Q: The target is a DUF2007 domain-containing protein from Virgibacillus: MEKVKKMDAYYRTESNAESAKAKLETLKVEKVLVERVPDSSRNGLMEVIKNMFTDDTKDHHHDPQILHVEVADEDFAEANKIVQESEGFISKE

The starting nanobody is: QVQLQESGGGLVQPGGSLRLSCAASGSVFSIIAMGWYRQPPGKQREWVATIDKGGKTDYADSVKGRFAISRDNAKNTVYLQMNDLKPEDTAVYYCNAVQPFIISWGQGTQVTVSS

Backbone model:
């Protein structure tokens, strides 16, 4: 009788989101889904997140992603840590 | 941990104006941007406007020229001045704040534009 907790996190790149997904899949997860941010994504949120790290020397390579997580309550603290350490922006609702 | 409190929503006639407020409290020092989003009935949440720490503003095409975002740094409060309101502006309006690795959202304030 495990209760699940949900979180969404925003990532600047698919690569970072997929890396976090792989780590999360070592936990008791009901769902770990990486989804591209829709193209109504002149959304200011993703522009702010992208610009936070624009002192890069490279071309534009951002492909913003949303990571949807549903994880057993007992693993939620570890899931939160994984997302934060992978530079995911946790959405607090 | 930032808390956001929206206010100023209500019922307004087409062509009217309304000003929303969003007061931030708590760990506000690290906020790098604040913004407004809206969720029209039966639709997904969509971006409206953003103001960053340096005061740079940006707007969704659908509201440019009608809406203005501003900030009062002394009060840690962001405003959305909405002019020339149209029925399609009807939505729950949400404020957010972006900090390194966390996005905080308010609970929303209803704006209804109806004749």
């Amino acid at each position: 009788m495990e209760k699940v907790k949900k979180m969404d996190a925003y990532y600047r790149t698919e690569s970072n989101a997929e890396s976090a997904k792989a780590k999360l899949e070592t936990l008791k997860v009901e769902k770990v889904l990486v989804e591209r941010v829709p193209d109504s994504s002149r959304n200011g949120l993703m522009e702010v997140i992208k610009n936070m790290f624009t002192d890069d020397t490279k071309d534009h390579h951002h492909d913003p992603q949303i990571l949807h997580v549903e994880v057993a309550d007992e693993d939620f603290a570890e899931a939160n840590k994984i997302v934060q350490e992978s530079e995911g922006f946790i959405s607090k609702e | 941990q930032v808390q956001l409190q929206e206010s100023g929503g209500g019922l307004v006639q087409p062509g009217g104006s309304l000003r929303l407020s969003c007061a931030a409290s708590g760990s506000v020092f690290s906020i790098i941007a604040m913004g407004w989003y809206r969720q029209p009935p039966g639709k997904q949440r969509e971006w409206v406007a953003t103001i960053d720490k340096g005061g740079k503003t940006d707007y969704a095409d659908s509201v440019k020229g009608r809406f203005a975002i501003s900030r009062d740094n002394a009060k840690n409060t962001v405003y959305l001045q909405m002019n020339d309101l149209k029925p399609e502006d009807t939505a729950v309006y949400y404020c957010n704040a972006v900090q390194p690795f966390i996005i905080s959202w308010g609970q929303g304030t209803q704006v209804t534009v109806s004749s």

A: All structures and binding effects here are computed predictions, not experimental measurements.

Q: Binder T50 grazes target G44 and V48, and I102 touches target K92. Binder I103 rests against target Y10, L45 and F89 and pairs backbones with I90 and K92. Is T50A+I102V+I103L a stronger or weaker binder than the start?

A: Weaker, by prediction, so the start remains the parent. No reliable pose emerges to single out a swap.

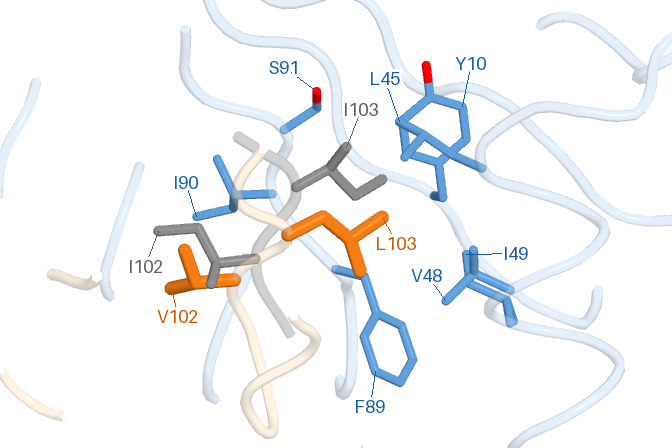
I103L and I102V near target Y10, L45 and F89, with old side chains gray, new ones orange and target residues blue. Each close-up shows one of several predicted models, with close polar atoms joined by dashes; some don't hold up in repeat predictions, and the text doesn't count them.

Q: Binder I32 touches target V48 and M52, Q99 grazes target F89, and F101 lies against target F53, E87 and F89. Tighter or looser binding after I32Y+Q99E+F101H?

A: Tighter, as modelled, and this becomes the parent. Y32 keeps the old contacts, reaches target N51 and hydrogen-bonds to its backbone. H101 retains a backbone pairing with target I90 but trades packing for a hydrogen bond to target G88's backbone. The new bonds may help, though no swap is isolated.

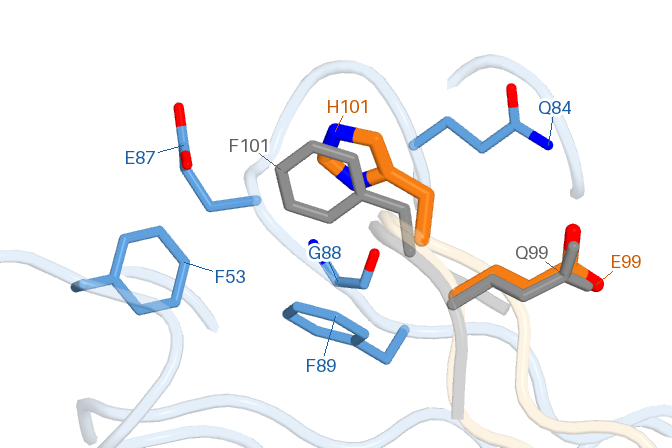
F101H and Q99E near target F53, E87, G88 and F89.

Q: Binder T50 now rests against target V48. Any binding benefit from T50Y?

A: No predicted benefit, no harm, so the parent stays. Y50 touches target G44 as well as V48, suggesting room for a ring but little reward.

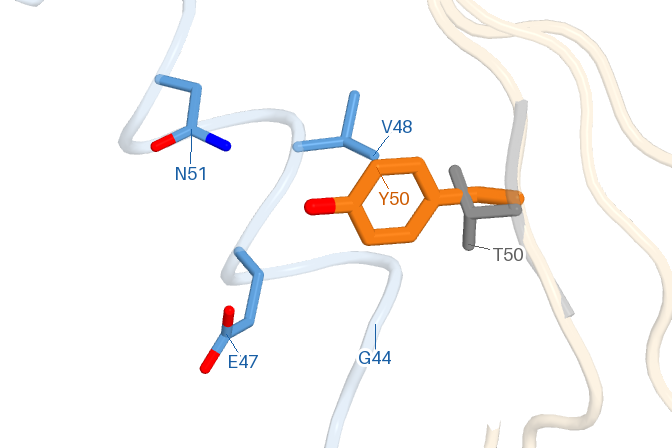
T50Y near target G44 and V48.

Q: Binder Y32 touches target V48, N51 and M52, and P100 also meets that methionine. Is the effect of Y32H+P100N on affinity positive, negative, or null?

A: Negative, as computed. H32 keeps only target M52, and N100 has no lasting contact. Binder V98 gains target M52, and H101 gains packing with target G88 and F89, but this apparently cannot offset the lost coverage of the target's helix.

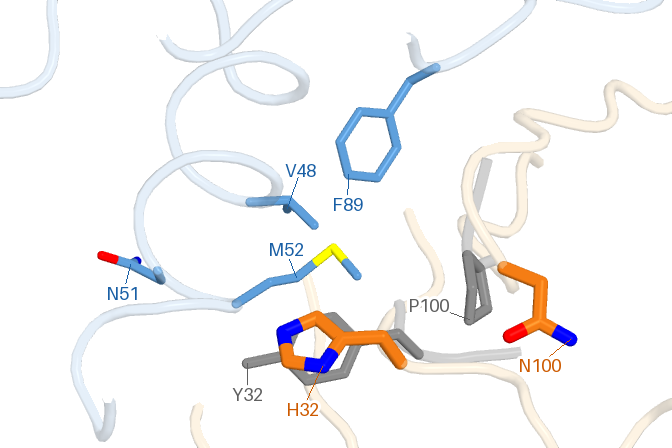
Y32H and P100N near target V48, N51 and M52.

Q: Binder E99 brushes target M52 and F89, and S104 brushes target K92. What's E99P+S104K likely to do to binding?

A: It's predicted to diminish it greatly, with no dependable pose. Proline might distort CDR3's backbone, and lysine might repel target K92, but neither is tested alone.

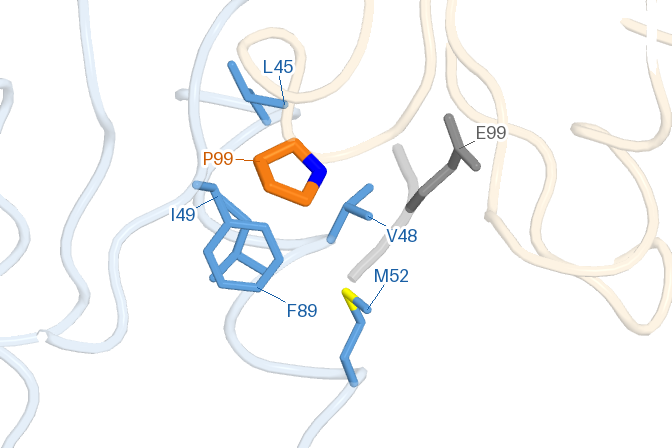
E99P laid onto the parent's pose, near target V48, M52 and F89.

Q: Binder I102 only skims target F89, I90 and K92. Is the I102F variant stronger or weaker than the parent?

A: Stronger, by prediction, making it the new parent. F102 settles against target Q84, I90 and K92. The larger ring probably covers surface that isoleucine hardly reaches, including the hydrocarbon stems of glutamine and lysine.

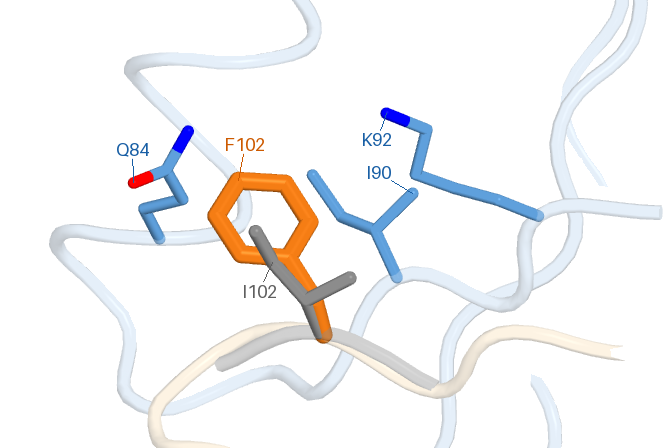
I102F beside target Q84, I90 and K92.

Q: Binder D58 grazes target R42, and P100 touches target M52. Binder H101 leans on target Q84 and hydrogen-bonds to the backbones of Q84, G88 and I90. Tighter or looser after D58N+P100V+H101Q?

A: Much looser, the prediction says, with no trustworthy pose. Losing proline's rigidity or histidine's bonding geometry could matter, but the cause is unresolved.

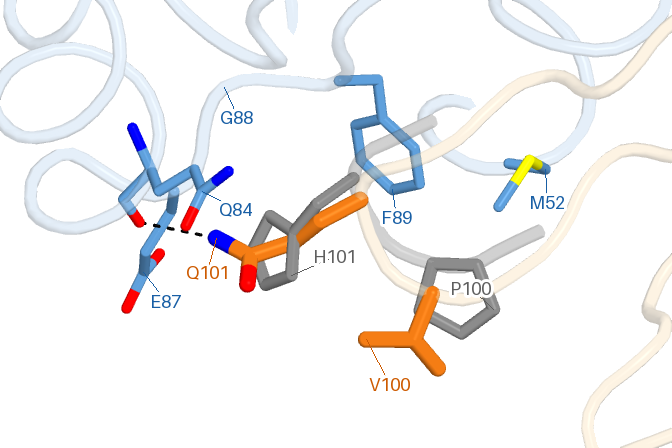
H101Q and P100V near target M52, Q84 and G88.

Q: With binder P100 against target M52 and S104 just reaching target K92, is there any benefit from P100F+S104Y?

A: None. It's a large predicted liability. F100 only skims target M52 and F89, although Y104 meets target K92, and binder V98 and H101 gain target M52 and F89 respectively. Losing a proline that shapes the loop may outweigh those gains.

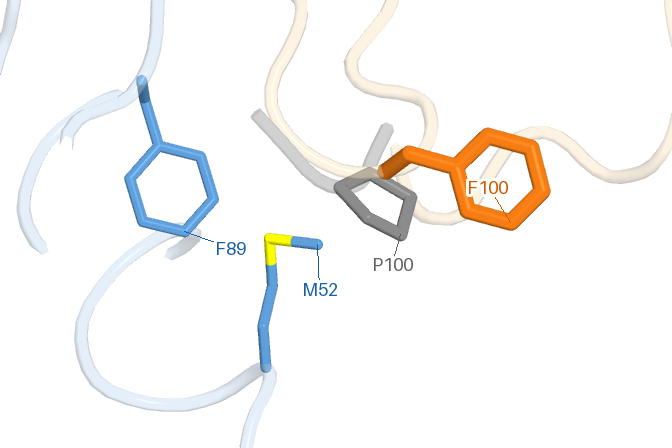
P100F near target M52 and F89.

Q: Binder Y32 hydrogen-bonds to the target backbone at N51, as H101 does at Q84 and G88, while F102 covers target Q84, I90 and K92. Is Y32I+H101Y+F102I positive, negative, or null for affinity?

A: Strongly negative, as modelled, and the pose is uncertain. Undoing the favorable I102F plausibly contributes, and the other swaps may cost hydrogen bonds.

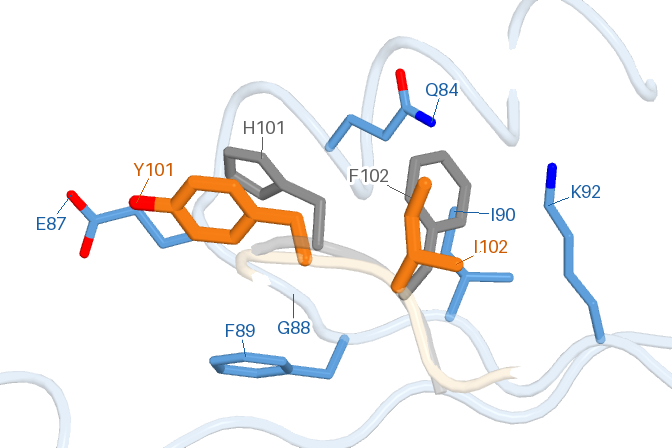
H101Y and F102I near target Q84, G88, I90 and K92.

Q: What's Y32F+H101F likely to do, replacing the binder side chains that bond to target N51, Q84 and G88?

A: It's expected to diminish binding. F32 touches target V48, N51 and M52, while F101 meets target F53, E87 and F89 and keeps its backbone pairing. Both rings find packing, but neither can make those side-chain hydrogen bonds, suggesting that a polar group matters at one or both positions.

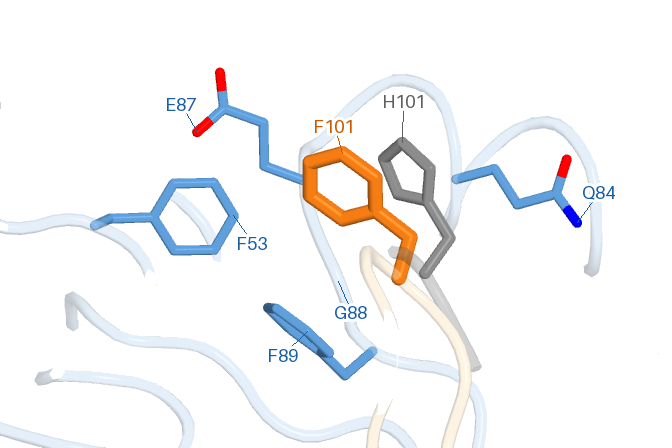
H101F near target F53, Q84, E87, G88 and F89.

Q: Binder Y32 covers target V48 and M52 besides bonding to N51. Is Y32W alone stronger or weaker than the parent?

A: Weaker, as computed. W32 retains only target M52. The bulkier indole seems to fit this helix less well than tyrosine.

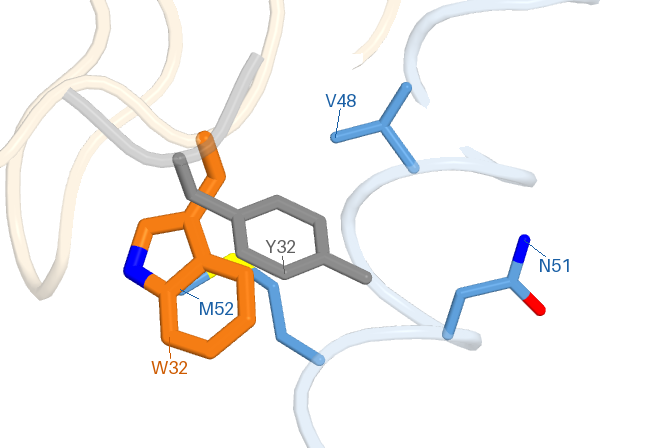
Y32W beside target V48, N51 and M52.

Q: Binder Y59 has no consistent target contact. Tighter or looser after Y59F?

A: Neither, really, in the prediction, so the parent stands. F59 also makes no lasting contact, suggesting the hydroxyl is dispensable. Binder K64 comes near the similarly charged target R42 without evident cost.

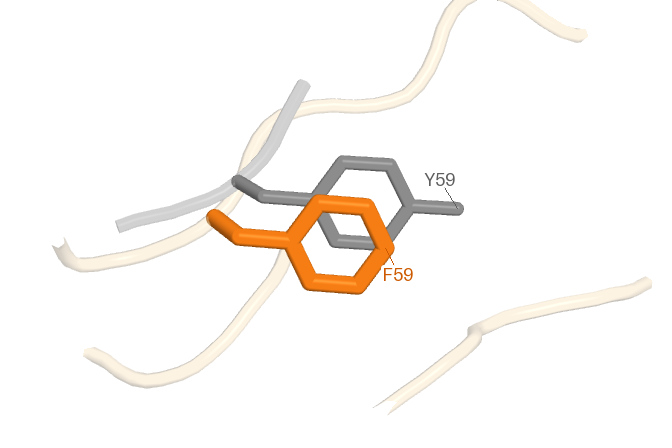
Y59F, with no target residue close enough to draw.

Q: Binder T50 touches target V48, D58 brushes target R42, and E99 skims target M52 and F89. Any benefit from T50V+D58N+E99P?

A: None. It's a severe predicted liability, without a reliable pose. Both variants containing E99P fare badly, which fits a backbone problem, but so do both containing D58N.

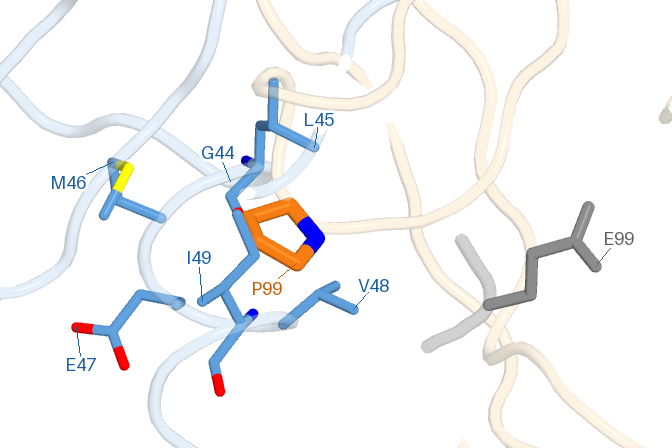
E99P laid onto the parent's pose, with target L45, V48 and I49.

Q: Binder G54 makes no lasting contact, and S104 grazes target K92. Is the effect of G54Y+S104W positive, negative, or null?

A: Positive, by prediction, and both swaps join the parent. W104 lies against target K92, while Y54 finds no steady partner. An indole suits lysine's long stem and positive charge, making W104 the likelier contributor. It isn't isolated, though, and Y104 reaches the same lysine in a losing variant.

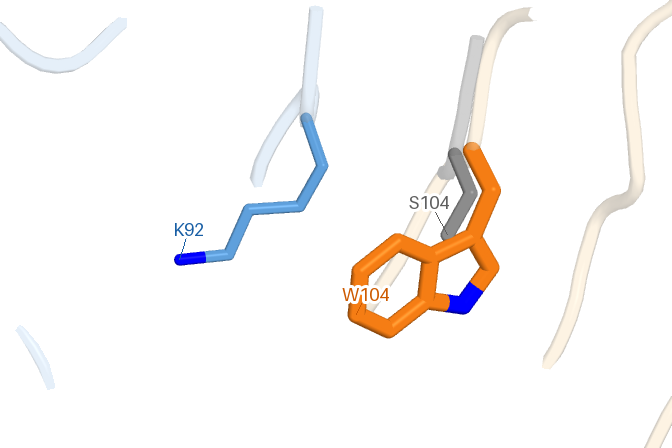
S104W beside target K92.

Q: Binder T50 meets target V48, F102 covers target Q84, I90 and K92, and I103 nestles among target Y10, L45 and F89. What's T50A+F102Y+I103T likely to do?

A: Sharply diminish predicted binding, leaving no dependable pose. Small, polar threonine probably suits that hydrophobic patch poorly. However, both variants altering I103 also carry T50A and change position 102, so the cause remains open.

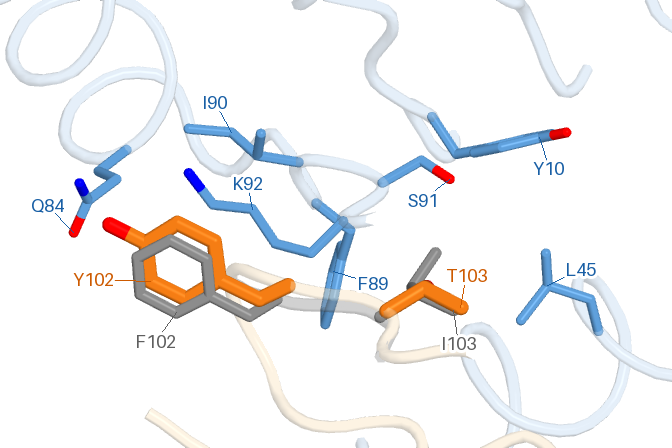
I103T and F102Y laid onto the parent's pose, near target Y10, L45, F89 and K92.

Q: Binder D58 now has no steady partner on the target. Is D58S stronger or weaker than the parent?

A: Stronger, as modelled, so it is carried forward. S58 has no steady partner either, and binder T50 loses its packing with target V48. The contacts don't explain this gain.

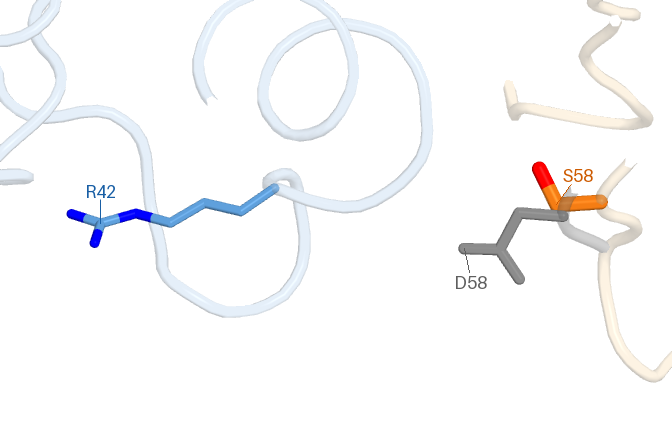
D58S near target R42.

Q: Binder Y54 has no lasting contact, F102 touches target Q84, I90 and K92, and W104 shares that lysine. Tighter or looser after Y54G+F102I+W104S?

A: Far looser, by prediction. I102 keeps only target K92, which S104 merely grazes. Binder Q1 gains a hydrogen bond to target K92, and V98 gains target F89, but these apparently cannot replace the lost aromatic packing.

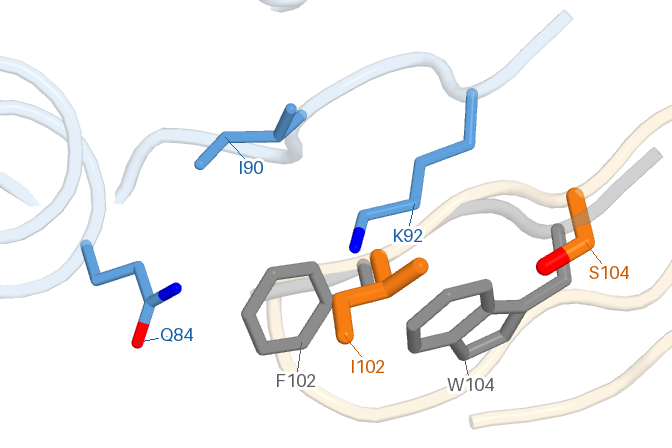
F102I and W104S near target Q84, I90 and K92.

Q: Which design comes out best overall?

A: The parent carrying I32Y+G54Y+D58S+Q99E+F101H+I102F+S104W. It is predicted to bind far better than the start, with a confidently modelled interface.

Its sequence is: QVQLQESGGGLVQPGGSLRLSCAASGSVFSIYAMGWYRQPPGKQREWVATIDKYGKTSYADSVKGRFAISRDNAKNTVYLQMNDLKPEDTAVYYCNAVEPHFIWWGQGTQVTVSS

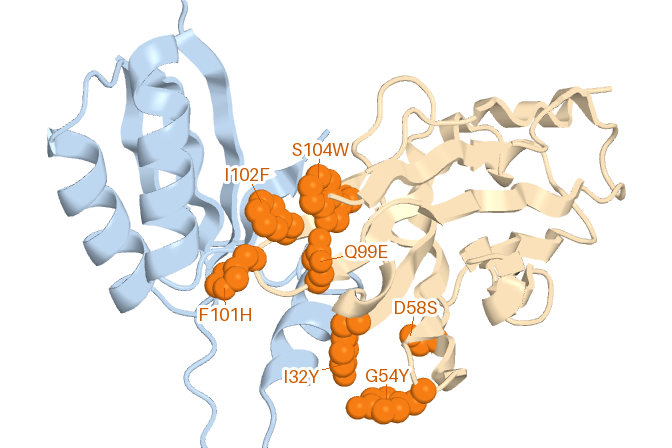
The final complex, with the target pale blue, the binder pale orange and side chains that differ from the start as orange spheres.

Q: What does this target want from a binder?

A: The predictions favor a binder that runs along the target's strand, with H101, I103 and W105 pairing backbones with target I90 and K92. They favor histidine at 101 to bond with the backbones of target Q84 and G88, and isoleucine at 103 against target Y10, L45 and F89. Phenylalanine at 102, and probably tryptophan at 104, supply useful rings around target K92.

On the target's helix, binder Y32, A33, V98 and P100 cover V48 and M52. Tyrosine is the favored residue at 32, although its bond to target N51 is absent from the final model. In the framework, Y37 holds target L45, W47 meets target N43 and G44, and R45 forms a salt bridge with target E93, though no swap tests these. Serine is preferred over aspartate at 58, for unclear reasons.

The predictions discourage tryptophan at 32 and a return to isoleucine at 102. Less certainly, since the evidence comes from combined swaps, they also discourage proline at 99 and replacing P100, H101 or I103.